# Fitting a minibinder to a strand edge and its nonpolar flank

An exposed β-strand edge poses a double chemical problem: its backbone needs hydrogen-bond partners, while the nonpolar side chains beside it need shelter from water. Here, charged loops border the site too. The target is an organic solvent tolerance-like N-terminal domain-containing protein from Thermodesulfobacteriota, and the binder has 73 residues. All structures and effects on binding are computed, not measured.

Target sequence: MNSLFAKEININSDKMEVFEDDGLAVFTGKVFAQTKDIKLWADKLYVYYIKGEAKRDIQRIVAIGGVKIEREKWKAVAGKATYFKGEEKLILEENPKVWHEKNLVEGDLITIYFNEDRSEVFSRSGGRVRVKIYEK

Starting binder: RAVTARVSSESVSIALVALLAMAGIDAEVEEESADEDKRVAIYRVRLEKGDEVEDARVRARWTPNATVTATAL

The predicted pose of the binder on its target:
Amino acid sequence: MNSLFAKEININSDKMEVFEDDGLAVFTGKVFAQTKDIKLWADKLYVYYIKGEAKRDIQRIVAIGGVKIEREKWKAVAGKATYFKGEEKLILEENPKVWHEKNLVEGDLITIYFNEDRSEVFSRSGGRVRVKIYEK
Amino acid sequence: RAVTARVSSESVSIALVALLAMAGIDAEVEEESADEDKRVAIYRVRLEKGDEVEDARVRARWTPNATVTATAL
């Protein structure tokens, strides 16, 4: 296993604003973020954090507009993605689609729980769920 | 309501923690030094993922328009 940070990470946006009293950072305009393990595209990114004297703890991250997420074995698109750090949970909304290997999942709302060894919960929010799973 | 002007070492540290969190990595970032005029900062970072723990020093550079590149030292 190599370094968790790897070589470098990149974040691009047209604008970044921090609202310290609200514990909120906002990245606006053609947001692109990259680590060795993940790429994220969005029109806007909201980062909610809890401020303390020595550190900031991320509470949740909301990506809006043309959201695309790529990781080694899966990718997702949606109009909105919300990551809850404490629960290690990702919720995808607004025409979400997730590809994992040869499997495609789409519906009205898709929830991914990372801390449960890639357990995925597909739920209806008043709509239909389409799942195509070939393996395992 | 307090608003930090454009990109600063503070906003960069928040961006780093957020991006790593999306990759499933808990990051605690402490600013070691920063030069806001030259838009560069050095951070001490503790990374955790599952049972893995790693300490690193990271140099980040940024532009006025919020392009950030961070490299482990």

The binder's fourth strand pairs with the target's edge around Ile9 and Ile11, while its helix lies against target residues including Phe27, Val47 and Ile58. Each mutant carries one change and is compared with the reference, the best design so far, initially the starting binder.

## V29M

Judged against the reference, the V29M mutant's predicted hold is neither firmer nor looser. Val29, in the binder's first strand, only grazes target Ala54, and methionine finds no lasting partner. Valine stays.

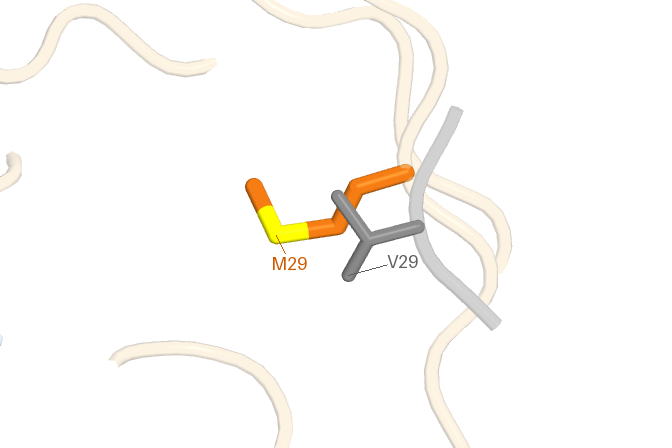
V29M, with the old side chain gray and the new one orange; target residues, otherwise blue, are too distant to appear. The close-ups each come from a single predicted structure, whose polar contacts are dashed; the text counts only contacts that most of the models share.

## E48Y

Where E48Y is made, predicted affinity is preserved. Glutamate and tyrosine alike merely brush target Leu4 from the binder's second strand, so the ring apparently has little to bury itself against. The change is set aside.

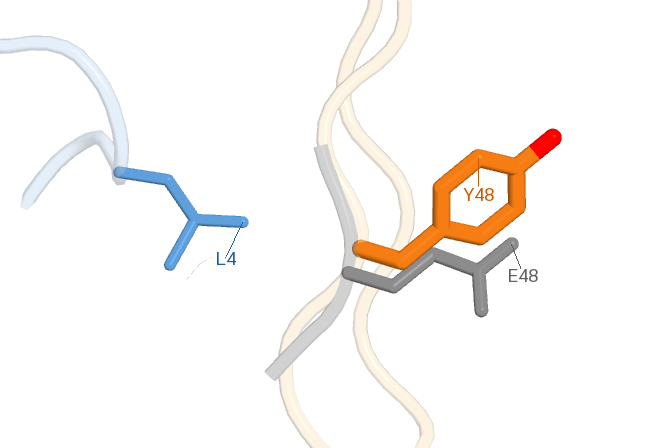
E48Y beside target Leu4.

## A66Q

Modelled binding deteriorates after A66Q. Ala66, in the binder's fourth strand, rests against target Lys15 and Met16. The mutant cannot be placed reliably on the target, so crowding by the longer glutamine is only an inference. Alanine stays.

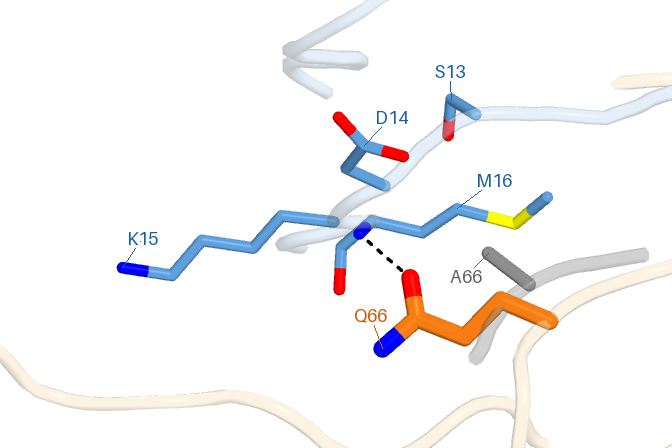
A66Q with target Ser13, Asp14, Lys15 and Met16.

## T4V

With T4V, predicted binding holds steady. Thr4, in the binder's opening loop, shares a backbone hydrogen bond with target Val18, whereas valine only skims Glu17 and Val18. That bond seems dispensable, and the reference stands.

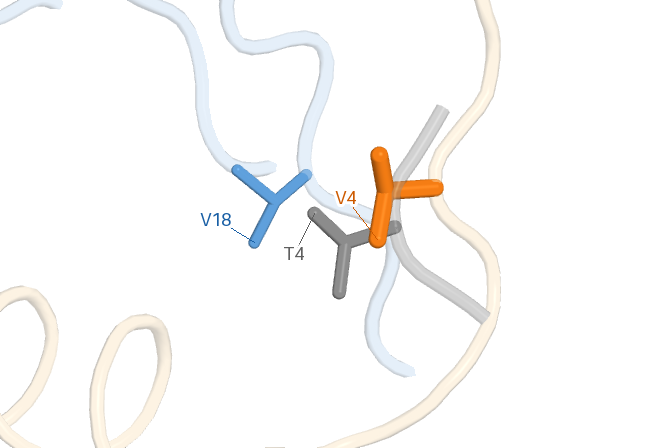
T4V beside target Val18.

## A2I

Taken on its own, A2I appears neutral for computed binding. Ala2, in the same binder loop, hydrogen-bonds through its backbone to target Asp21. Isoleucine gives this up and hardly reaches target Phe19, again suggesting a forgiving loop. Alanine is retained.

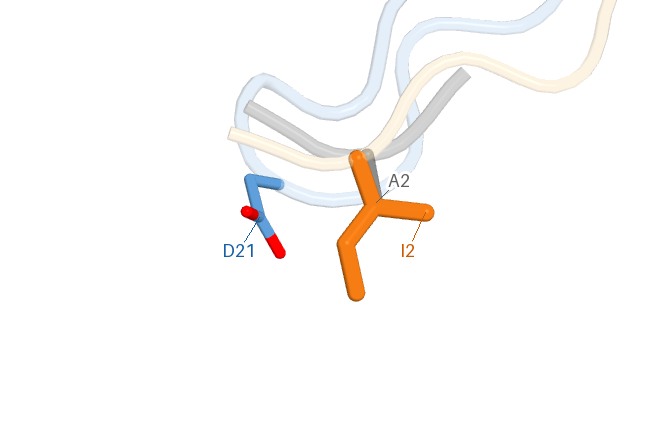
A2I beside target Asp21.

## V68W

The prediction flags V68W for a possible affinity loss. Val68, in the binder's fourth strand, pairs backbone to backbone with target Ile11. Tryptophan yields no trustworthy arrangement of the complex, perhaps because its bulky ring holds the strands apart. The change is dropped.

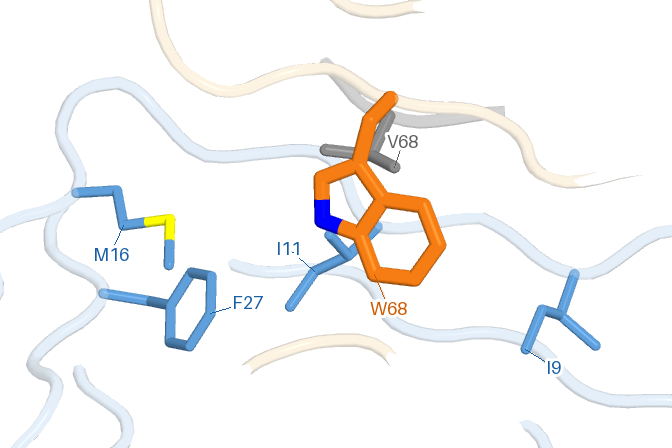
V68W with target Ile9, Ile11, Met16 and Phe27.

## L47Y

Against the reference, the L47Y mutant's modelled grip is about the same. Leu47, in the binder's second strand, touches target Leu4 and Phe5, while tyrosine keeps only Leu4. Binder Val45 now meets Phe5, which may compensate. Leucine stays.

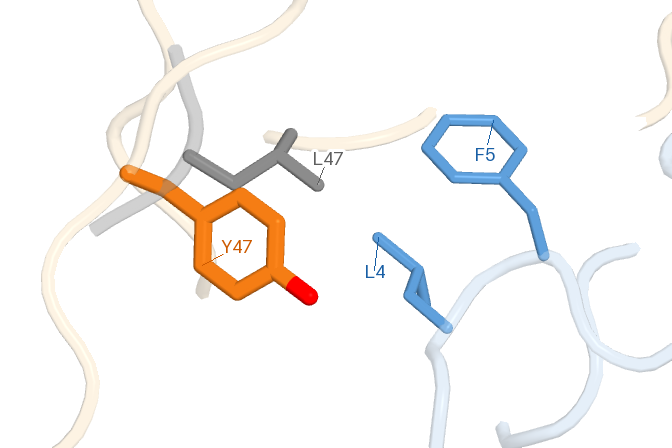
L47Y with target Leu4 and Phe5.

## V17Y

Where V17Y is made, predicted affinity climbs sharply. Val17, on the binder's helix, reaches only target Ile58. Tyrosine keeps that contact, lies against target Lys55 and Arg56, and hydrogen-bonds to the Arg56 backbone.

Lysine and arginine carry their charges on long hydrocarbon stems, which make a good surface for an aromatic ring. Tyrosine probably gains by covering that surface while anchoring its hydroxyl to the main chain. This mutant becomes the reference.

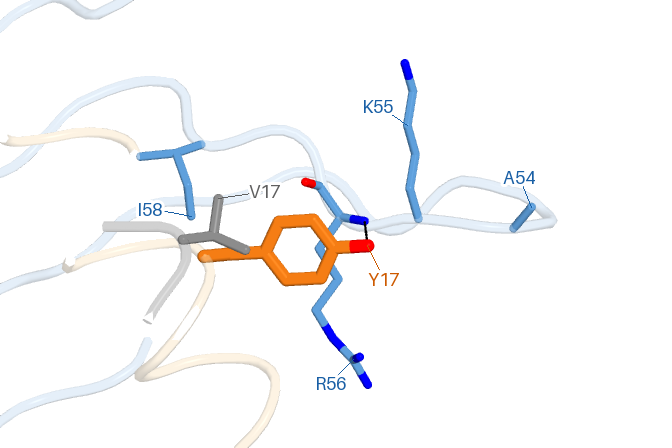
V17Y with target Ala54, Lys55, Arg56 and Ile58.

## V68I

Computed binding improves after V68I. Both residues pair with the backbone of target Ile11 and nestle against it, but with isoleucine, binder Ala66 gains a backbone hydrogen bond to target Ser13. Isoleucine retains the β-branching that suits strands, and its extra carbon may seat the strand better without tryptophan's bulk. V68I joins V17Y in the reference.

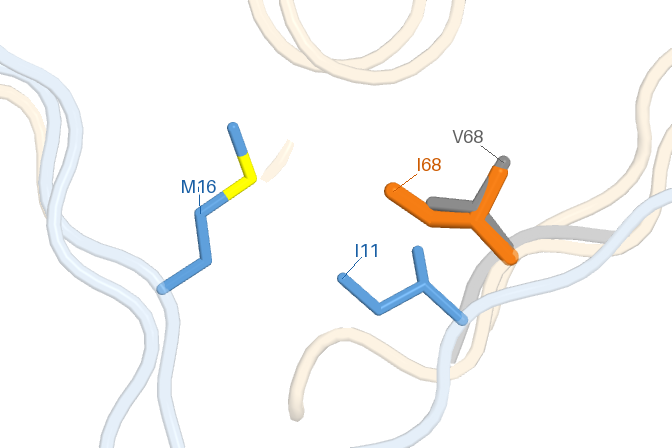
V68I with target Ile11 and Met16.

## V58Y

With V58Y, binding is expected to hold steady. Val58, in the binder's third strand, leans on target Phe5. Tyrosine instead meets target Ile9 and hydrogen-bonds to the Ala6 backbone, while binder Leu20 loses Phe5. Gains and losses may cancel, and valine stays.

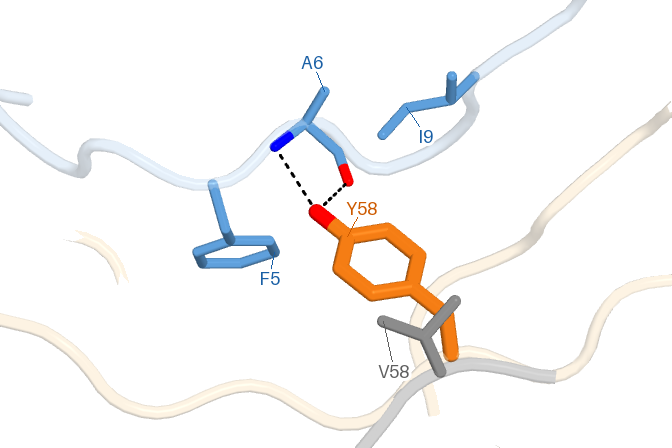
V58Y with target Phe5, Ala6 and Ile9.

## I25D

Taken alone, I25D appears to disfavor binding in the model. Ile25, in the loop after the binder's helix, covers target Leu4. Aspartate trades this for a salt bridge to target Lys36, and binder Leu47 loses target Phe5. An ion pair competing with water may not repay the lost nonpolar contact. Isoleucine stays.

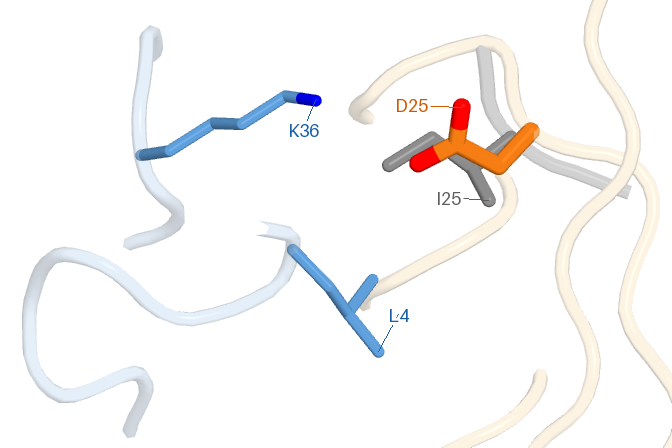
I25D with target Leu4 and Lys36.

## L19K

L19K is flagged for a large predicted loss of affinity. Leu19 projects from the binder's helix among target Ile9, Asn10, Ile11, Ala33 and Thr35. With lysine, no dependable binding geometry emerges. The likely cause is the cost of stripping water from a charge in a largely nonpolar pocket. Leucine stays.

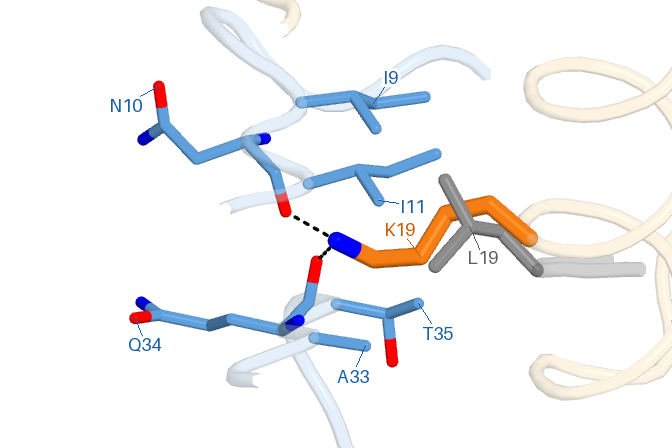
L19K with target Ile9, Asn10, Ile11, Ala33, Gln34 and Thr35.

## A2P

Compared with the reference, the A2P mutant's computed hold is no firmer or looser. Binder Ala2 by now only skirts target Val18 through Asp21. Proline settles against Asp21, but this peripheral contact seems to add little, and the change is not kept.

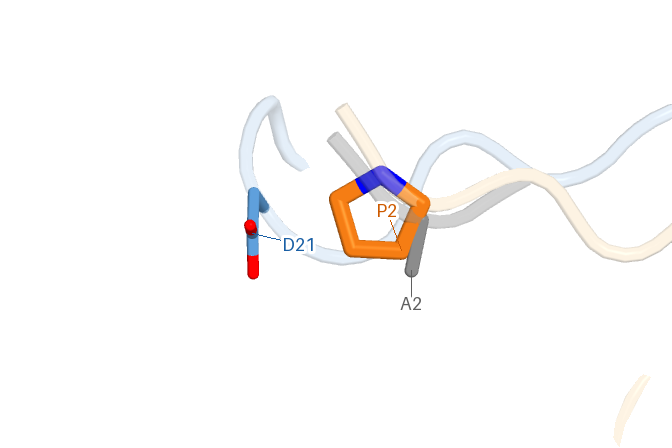
A2P beside target Asp21.

## A23D

Where A23D is made, modelled affinity climbs. Ala23, at the end of the binder's helix, scarcely reaches target Thr35 and Ile38. Aspartate fits against this target loop, hydrogen-bonding to Thr35 and to the backbone of Lys36 and Asp37.

A carboxylate is a good acceptor for hydroxyl and backbone NH groups, and those bonds apparently outweigh repulsion from nearby target Asp37. Reasoning from charge alone would miss this. A23D enters the reference.

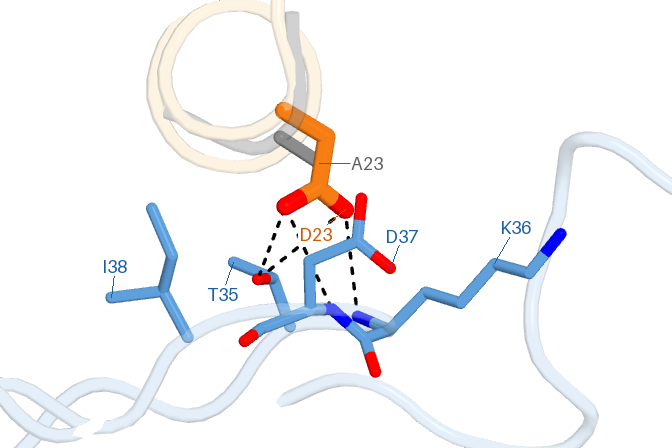
A23D with target Thr35, Lys36, Asp37 and Ile38.

## I68S

Predicted binding deteriorates after I68S. Serine preserves the backbone pairing with target Ile11 but loses isoleucine's packing there, and binder Ala66 loses its hydrogen bonding to target Ser13. Together with valine and tryptophan, this suggests a space suited to a medium-sized nonpolar side chain. Isoleucine stays.

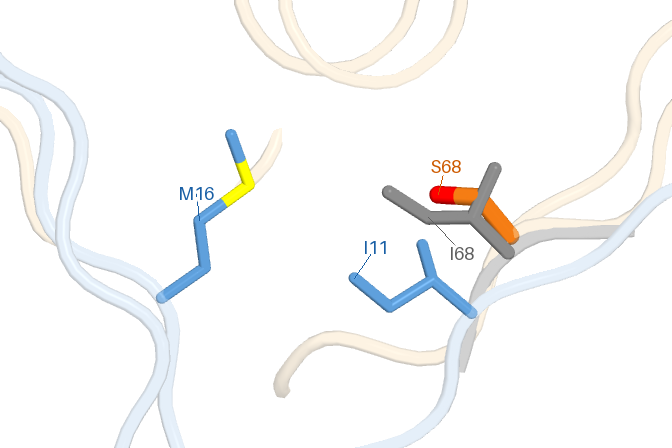
I68S with target Ile11 and Met16.

## Y17W

With Y17W, computed binding weakens. Tryptophan still lies against target Lys55, Arg56 and Ile58, but the hydrogen bond to the Arg56 backbone disappears. Valine also lacks it, which supports the inference that tyrosine's hydroxyl matters alongside its ring. Tyrosine stays.

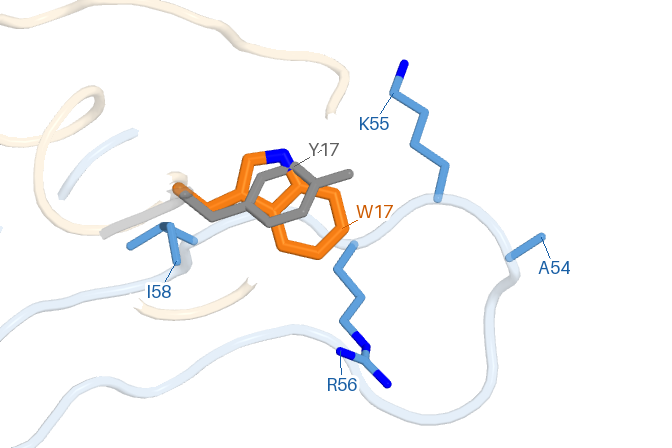
Y17W with target Ala54, Lys55, Arg56 and Ile58.

## D23Y

On its own, D23Y is predicted to disfavor binding. Tyrosine touches target Thr35 and Lys36, but its hydrogen bonds go to the backbone of target Leu4 and Phe5. These seem a poor substitute for aspartate's bonds to the Thr35 loop, even with the charge repulsion removed. Aspartate stays.

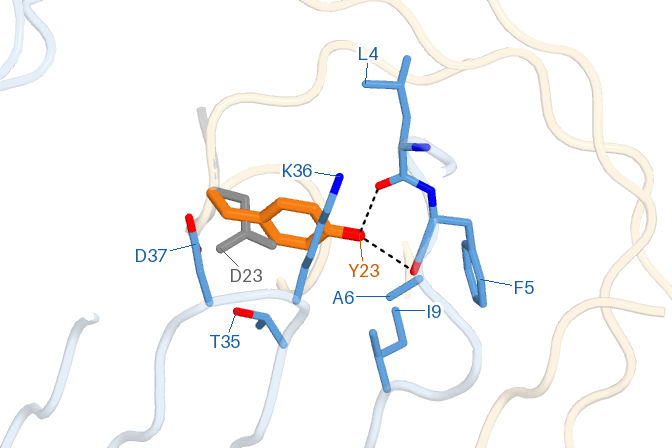
D23Y with target residues including Leu4, Phe5, Thr35, Lys36 and Asp37.

## V17Y, A23D and V68I together

The best design overall carries V17Y, A23D and V68I, and is predicted to bind far better than the starting binder, with a confidently modelled interface.

Final binder: RAVTARVSSESVSIALYALLAMDGIDAEVEEESADEDKRVAIYRVRLEKGDEVEDARVRARWTPNATITATAL

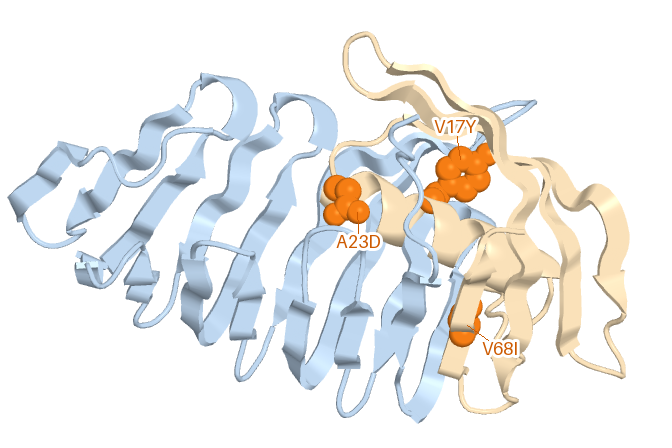
The whole final complex, with the target pale blue, the binder pale orange and side chains that differ from the start as orange spheres.

## What this target wants

The predictions favor a nonpolar core with precisely placed hydrogen bonds at its rim. On the binder's helix, that means leucine at 19 for the pocket around target Ile9 and Ile11, tyrosine at 17 to cover target Lys55 and Arg56 and reach the backbone, and aspartate at 23 to accept hydrogen bonds from the target's Thr35 loop. Along the pairing strand, they favor isoleucine at 68 and a small residue, alanine, at 66. Binder position 25 does better with isoleucine against target Leu4 than with a charge.

The predictions argue against charge at binder position 19, glutamine at 66, very bulky or small polar residues at 68, and rings that sacrifice the hydrogen bonds at 17 or 23. The changes tried at binder positions 2, 4, 29, 47, 48 and 58 make little computed difference, so an added contact should always be weighed against what it displaces.